# Fitting a Minibinder to a RidA Family Protein

The surface covered by the binder was mostly helical, with exposed nonpolar and aromatic side chains interspersed with arginines and a glutamate. It belonged to the target, a RidA family protein from Betaproteobacteria. The 91-residue minibinder met it with its second and third helices and the loop between them.

Target sequence: MTASQIGHPMARYAAARRAGDFLFVSGVVAVDPARQAVIQRYDELPSHAREQLRALGYDTGQMTVDLYEAPVVAQSWFVLDRIRQIAHEHGARMEDAIKLVQYFRDLRHYPFYNRVRGLFYPTQPPASTVVEVARFMPSDMAWIEVEATIHLRGD

Starting binder sequence: SEEQEERNRAALKMLEGFLWDATRSALREHFPDLSEEEIDEIIKKIIKFMLIAFKEALEDPDGPEYSEEDMREMARKKAEVIVELVRRRRQ

Computed backbone of the complex, before any changes:
């Protein structure tokens, strides 16, 4: 499900709004558009995502990693990939998403997210805000929400 | 700083100790037929990446600080998952 599909005519917000050279992206949570449900498992991600996560030591087939870390890790990958897609849709790259505000239901999950974020920012990290919140709009199953500011270079 | 690096090393050692203690205690309680060697091999593989992730998070200047209570809770939750894993594999 894309942000535009979530935002049917009665919704009063955009997936992203441009102002000058910057694109302001609404907070993204990991809702699987096909199931309209929050992602919980590695097998809900595309194969290339799973290959990247295996390189970090996740999605090993060892259920202890898969049971505890997996919802946070899978959601982290999905939300960051969605931001990357939004950047690409506007002619930018993930490195142009120069500011992230990261909302967690439990900051003890930050180490897992942080490793996944490294996949998307291999050279220079974004400007960053990290905070804990009580809950998220779609569901108790969401552990993380990320909003981004993307710098758009006009040519 | 050198002071920050010492605090990070102490926190990492504390979490590692909590992880070993919690997981070993849980596996002994729920699976008394496992040898200490089997228990230790299970734990080594399973906590490795959690410790790597925690070390990396401590090195992030924008990351949160972790209290002793936080680390104990992380260890407790990991131990619960380990017991569930072993239970499922023995079915």
């Amino acid at each position: 499900m894309t942000a535009s599909q979530i935002g049917h005519p009665m919704a009063r917000y955009a997936a992203a709004r441009r102002a000058g050279d910057f694109l302001f992206v609404s907070g993204v949570v990991a809702v699987d558009p096909a199931r309209q449900a929050v992602i919980q498992r590695y097998d809900e991600l595309p194969s290339h995502a799973r290959e990247q996560l295996r390189a970090l030591g996740y999605d090993t087939g060892q259920m202890t990693v898969d049971l505890y870390e997996a919802p946070v890790v899978a959601q982290s990958w999905f939300v960051l990939d969605r931001i990357r897609q939004i950047a690409h849709e506007h002619g930018a790259r993930m490195e142009d998403a120069i500011k992230l505000v990261q909302y967690f239901r439990d900051l003890r999950h930050y180490p897992f997210y942080n490793r996944v974020r490294g996949l998307f920012y291999p050279t220079q990290p974004p400007a960053s805000t990290v905070v804990e919140v009580a809950r998220f709009m779609p569901s108790d199953m969401a552990w993380i929400e990320v909003e981004a500011t993307i710098h758009l270079r006009g040519d | 700083s050198e002071e920050q690096e010492e605090r990070n090393r102490a926190a990492l050692k504390m979490l590692e100790g909590f992880l070993w203690d919690a997981t070993r205690s849980a596996l002994r309680e729920h699976f008394p037929d496992l040898s200490e060697e089997e228990i230790d091999e299970i734990i080594k593989k399973i906590i490795k990446f959690m410790l790597i992730a925690f070390k990396e998070a401590l090195e992030d200047p924008d990351g949160p600080e972790y209290s002793e209570e936080d680390m104990r809770e992380m260890a407790r939750k990991k131990a619960e998952v380990i017991v569930e894993l072993v239970r499922r594999r023995r079915q």

All structures and outcomes here were computed, and none was tested by experiment. Each round made one mutation in the template, the best design so far, which was replaced only when a variant improved on it.

## Round 1. Phenylalanine 49 to lysine

In the binder's second helix, Phe49 rested against target Leu56 and Gly57. In the modelled complex, the lysine variant bound less favorably than the template. No reliable pose emerged, but a charge probably suited this nonpolar contact poorly.

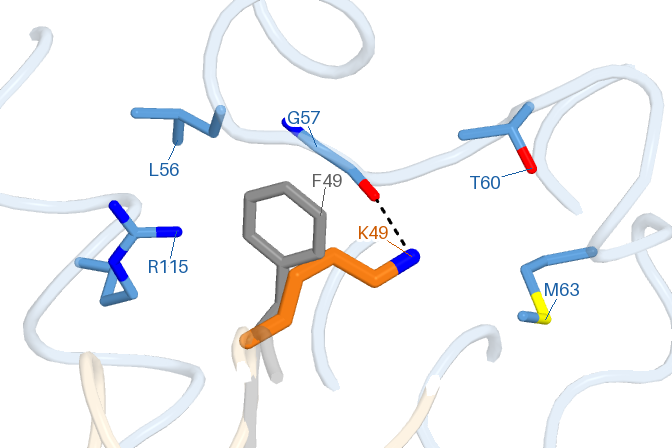
Phenylalanine 49 to lysine near target Leu56 and Gly57, with the old side chain gray, the new one orange and target residues blue. Each close-up shows one of several predicted models, with close polar atoms joined by dashes; only those that persist from model to model count as bonds in the text.

## Round 2. Aspartate 70 to glycine

Asp70, in the binder's third helix, formed a salt bridge with target Arg108. Glycine here was predicted to disfavor binding strongly. The variant could not be placed with confidence; losing the charge pair, destabilizing the helix, or both may have been responsible.

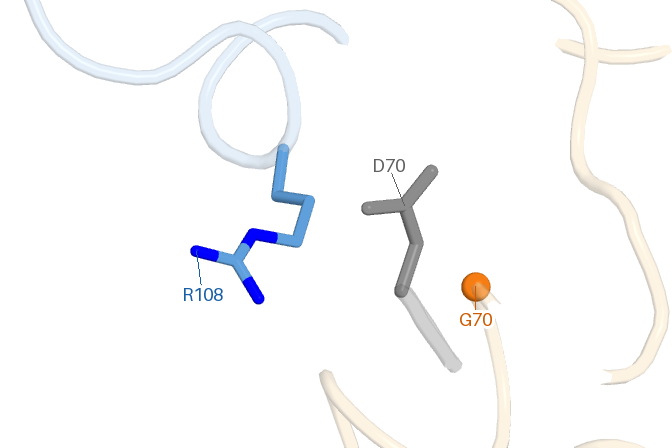
Aspartate 70 to glycine beside target Arg108.

## Round 3. Alanine 57 to leucine

Ala57, in the binder's second helix, lay against target Tyr110 and Pro111. With leucine, predicted engagement fell far below the template's. The new geometry was uncertain, though leucine was plausibly too large for a space that suited a methyl group.

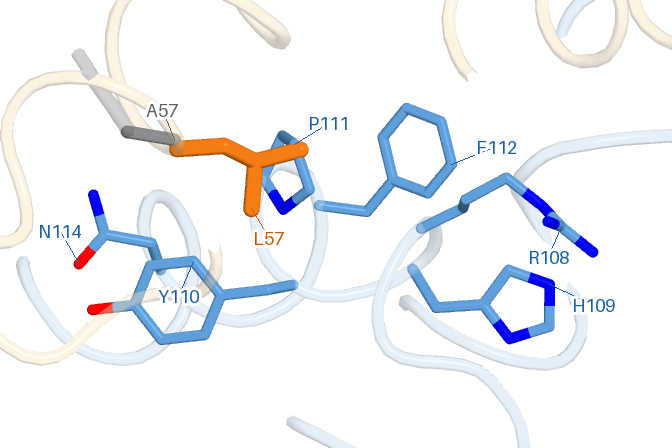
Alanine 57 to leucine, overlaid on the template's pose, near target Tyr110 and Pro111.

## Round 4. Lysine 77 to tyrosine

Lys77, in the binder's third helix, leaned on target Tyr68. With tyrosine in its place, the binder's computed hold loosened. No dependable structure was available to explain this, although a rigid ring may have fitted less readily than a flexible chain.

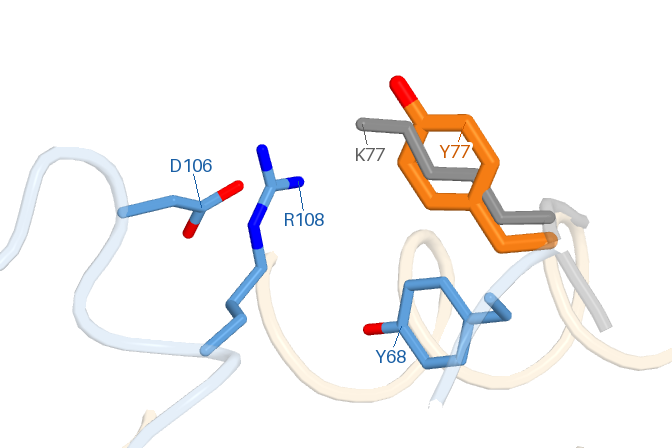
Lysine 77 to tyrosine near target Tyr68, Asp106 and Arg108.

## Round 5. Lysine 78 to tyrosine

The next binder residue, Lys78, made a salt bridge with target Glu69. The tyrosine variant was expected to bind much less tightly than the template. Its placement was unresolved, but a neutral ring could not preserve the salt bridge, a likely source of the loss.

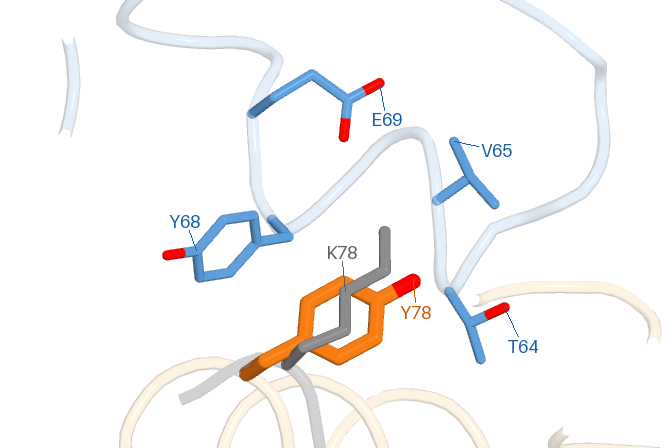
Lysine 78 to tyrosine near target Tyr68 and Glu69.

## Round 6. Valine 81 to alanine

Val81, in the binder's third helix, contacted target Thr64, Leu67 and Tyr68. The binder bearing alanine far outperformed the template in predicted binding and replaced it.

Ala81 still touched target Leu67 and Tyr68, while binder Lys78 gained contact with target Tyr68 and a hydrogen bond to the backbone of target Val65. The smaller side chain may have let the helix settle more closely, and alanine also favors helices more than valine does.

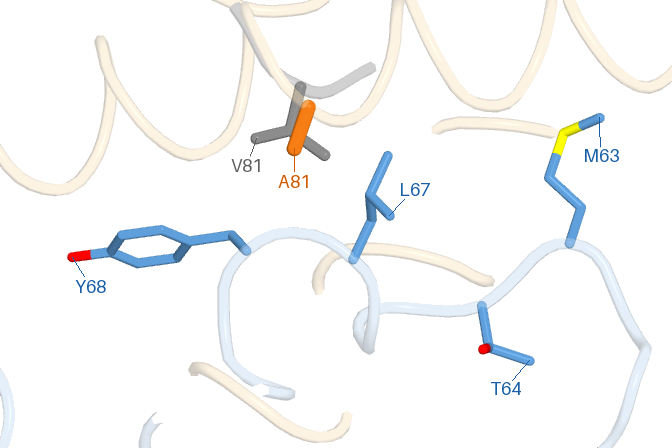
Valine 81 to alanine near target Thr64, Leu67 and Tyr68.

## Round 7. Lysine 78 to isoleucine

Binder Lys78 now engaged target Val65 and Tyr68 as well as Glu69. In simulations, the isoleucine variant bound far less favorably than the template. It yielded no trustworthy pose, and probably suffered because a hydrocarbon side chain could supply neither salt bridge nor hydrogen bond.

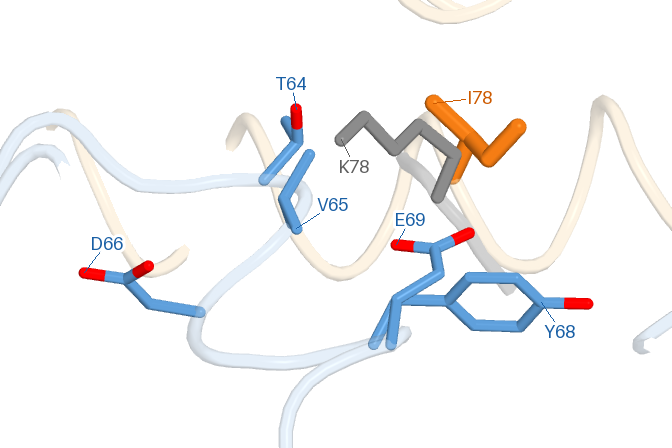
Lysine 78 to isoleucine near target Val65, Tyr68 and Glu69.

## Round 8. Proline 64 to phenylalanine

Pro64, in the binder's loop, sat against target Leu107 and Tyr110. Phenylalanine here was predicted to disfavor binding.

The new ring kept only the contact with target Leu107. Binder Tyr66 gained a hydrogen bond to that residue's backbone, but binder Asp60 lost its salt bridge with target Arg117. Proline's rigidity may have helped organize the loop.

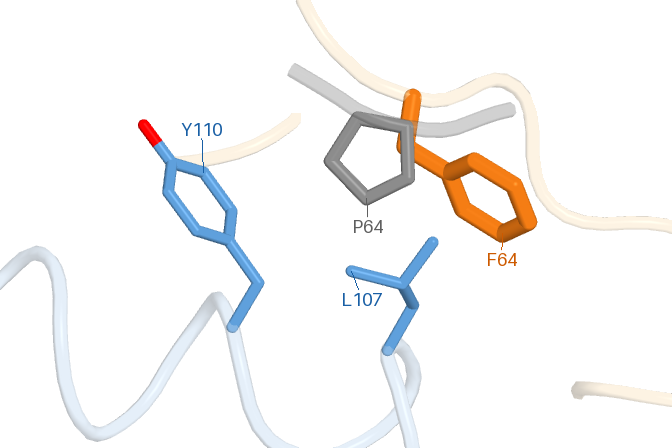
Proline 64 to phenylalanine beside target Leu107 and Tyr110.

## Round 9. Phenylalanine 49 to valine

In this template, binder Phe49 touched target Leu56, Gly57 and Val65. Valine improved the predicted engagement, and the mutation was carried forward.

Val49 met target Gly57 and Tyr58, while binder Ala53 lost contact with target Arg115. Together with the lysine result, this suggested that the site preferred a compact nonpolar group.

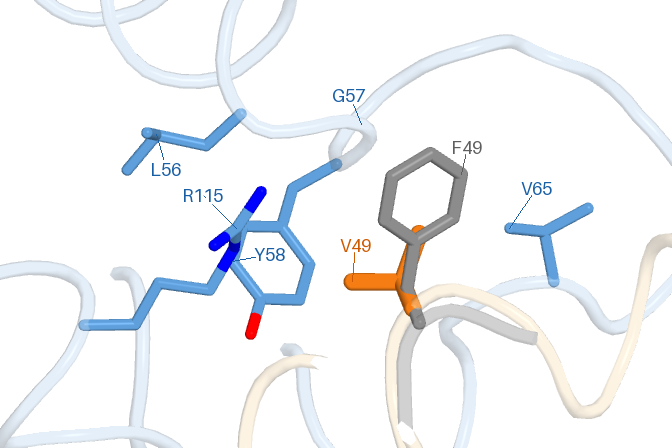
Phenylalanine 49 to valine near target Leu56, Gly57, Tyr58 and Val65.

## Round 10. Isoleucine 46 to glutamate

Ile46, in the binder's second helix, rested on target Thr64. With glutamate, the modelled hold tightened, and this variant became the template.

Glu46 touched target Met63 and Thr64 and hydrogen-bonded to both the side chain and backbone of the latter. Binder Lys45, Val49 and Asp62 gained contacts, whereas binder Met50, Lys78 and Ala81 lost theirs with target Tyr68. The new hydrogen bonds, which isoleucine's side chain could not make, probably outweighed the lost packing.

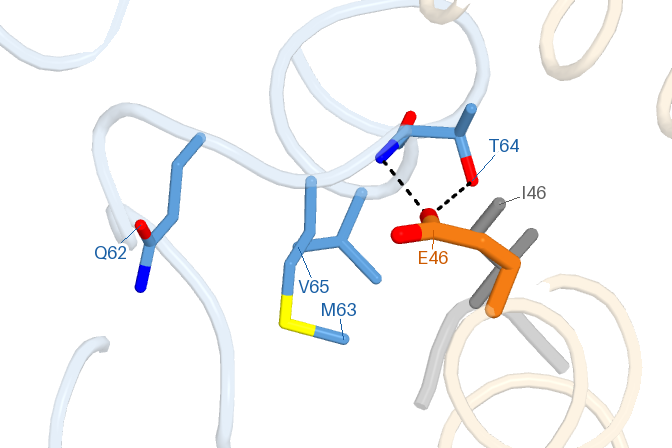
Isoleucine 46 to glutamate near target Met63 and Thr64.

## Round 11. Lysine 78 to phenylalanine

Binder Lys78 now paired with target Glu69 and hydrogen-bonded to target Thr64. The phenylalanine variant was expected to bind far less tightly than the template.

Phe78 lay against target Thr64 but made neither polar interaction, and several other contacts shifted. Packing apparently could not substitute for the charged amine.

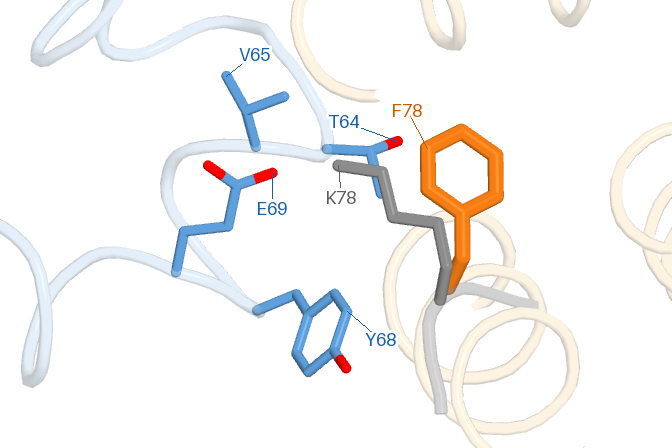
Lysine 78 to phenylalanine near target Thr64 and Glu69.

## Round 12. Alanine 81 to glutamate

Binder Ala81 by now contacted target Thr64. The binder bearing glutamate underperformed the template in predicted binding.

Glu81 reached target Tyr68 and hydrogen-bonded to the backbone of target Glu69, but brought two negative charges close together. Binder Glu46 and Ile82 also lost packing against target Thr64. Repulsion and added bulk both plausibly contributed.

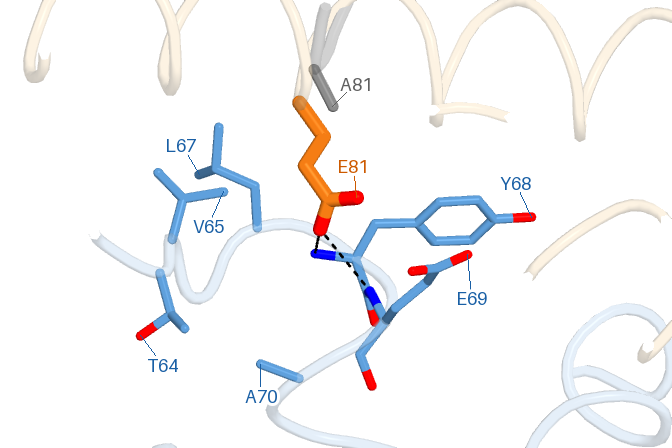
Alanine 81 to glutamate near target Thr64, Tyr68 and Glu69.

## Round 13. Isoleucine 82 to glutamine

Ile82, in the binder's third helix, also touched target Thr64. In the modelled complex, the glutamine variant bound about as favorably as the template and was not kept.

Gln82 preserved that contact amid some repacking elsewhere, suggesting that either a polar or a nonpolar chain could serve.

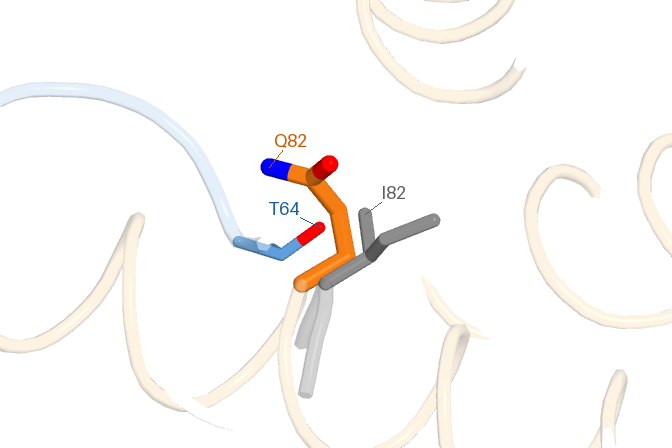
Isoleucine 82 to glutamine beside target Thr64.

## Round 14. Lysine 78 to serine

Binder Lys78 still linked target Thr64 and Glu69. Serine at this position was computed to disfavor binding.

Ser78 only grazed target Thr64 and Tyr68, and binder Glu46 lost its hydrogen bond to the side chain of target Thr64. Serine cost less than the bulky replacements had, perhaps because it gave up the salt bridge without adding crowding.

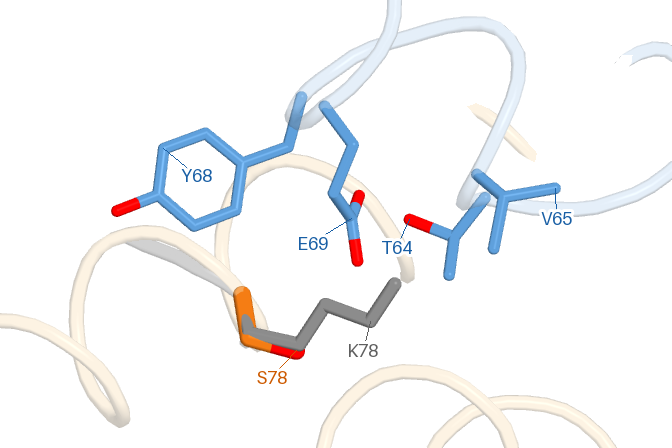
Lysine 78 to serine near target Thr64, Tyr68 and Glu69.

## Round 15. Aspartate 62 to glycine

Asp62, in the binder's loop, touched target Ser128. With glycine, predicted engagement was comparable to that of the template, which stayed in place.

Gly62 merely brushed target Val130, implying that the original contact contributed little.

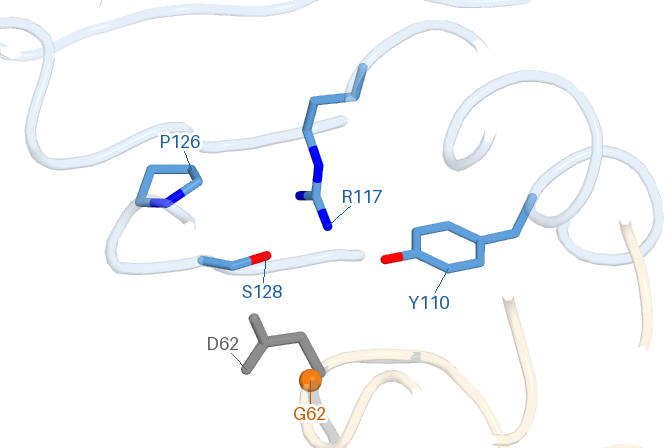
Aspartate 62 to glycine near target Pro126 and Ser128.

## Round 16. Glutamate 84 to tyrosine

Glu84, in the binder's third helix, scarcely reached target Leu67. With tyrosine, the computed hold was essentially unchanged, and glutamate was retained.

Tyr84 lay against target Leu67, and binder Met50, Lys78 and Leu85 gained contacts. Why the extra packing brought no benefit was unclear.

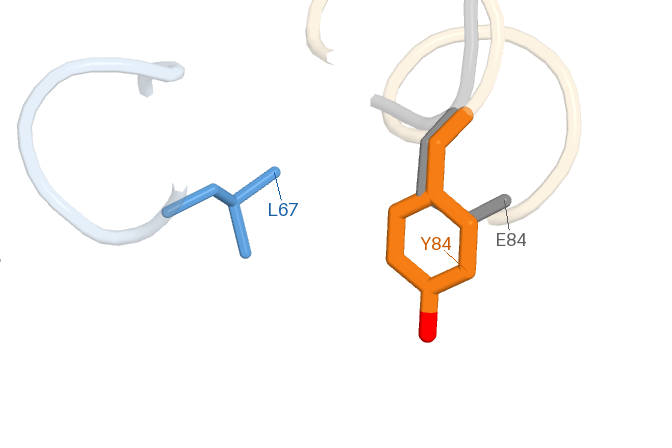
Glutamate 84 to tyrosine beside target Leu67.

## Round 17. Aspartate 62 to isoleucine

Binder Asp62 remained next to target Ser128. The isoleucine variant was expected to bind about as tightly as the template and was not adopted.

Ile62 kept the contact, and binder Ala53 regained its contact with target Arg115. As with glycine, the result suggested that neither charge nor size mattered much here.

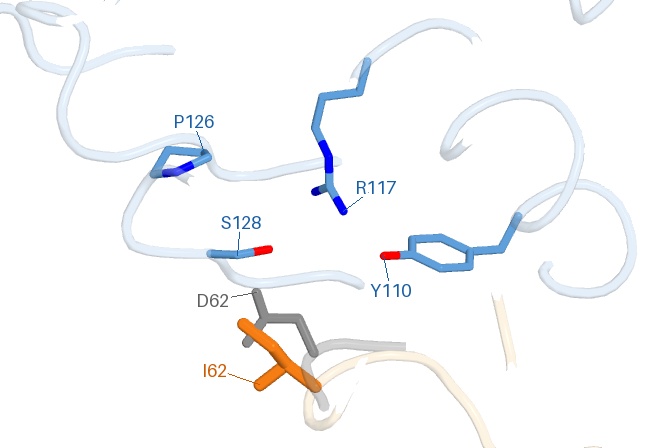
Aspartate 62 to isoleucine near target Pro126 and Ser128.

## The resulting design

The best design carried three mutations: valine 81 to alanine, phenylalanine 49 to valine and isoleucine 46 to glutamate. Its predicted binding was far better than the starting design's, and its interface was modelled with confidence.

Final binder sequence: SEEQEERNRAALKMLEGFLWDATRSALREHFPDLSEEEIDEIIKKEIKVMLIAFKEALEDPDGPEYSEEDMREMARKKAEAIVELVRRRRQ

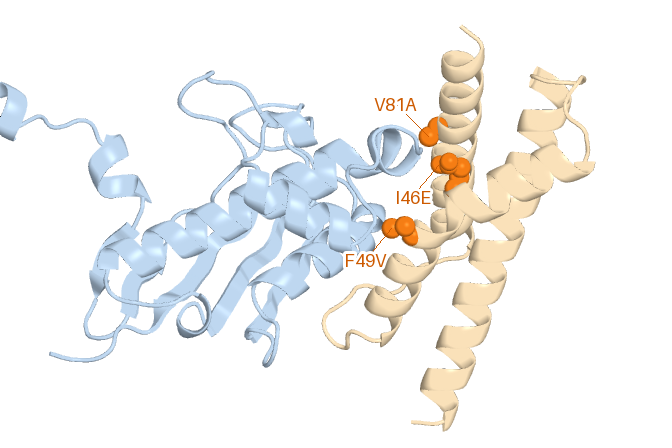
The whole final complex, with the target pale blue, the binder pale orange and the side chains that differ from the start as orange spheres.

## What the target wanted from a binder

Along the target stretch from Gly57 to Glu69, the predictions favored compact side chains beside well-placed polar ones. Binder position 81 did best with alanine and position 49 with valine. Glutamate at binder position 46 accepted hydrogen bonds from target Thr64, while lysine at 78 paired with target Glu69 and surpassed every replacement tried.

Along target Leu107 to Arg117, the predictions favored keeping the binder's small Ala57, rigid Pro64 and acidic Asp70, although each was compared with only one alternative. Binder positions 62, 82 and 84 tolerated the mutations tried without gaining from them.

The predictions argued against bulk at binder positions 57 and 81, aromatic rings at 64, 77 and 78, a positive charge at 49 and a negative charge next to target Glu69. They also disfavored giving up the salt bridges to target Glu69 and Arg108.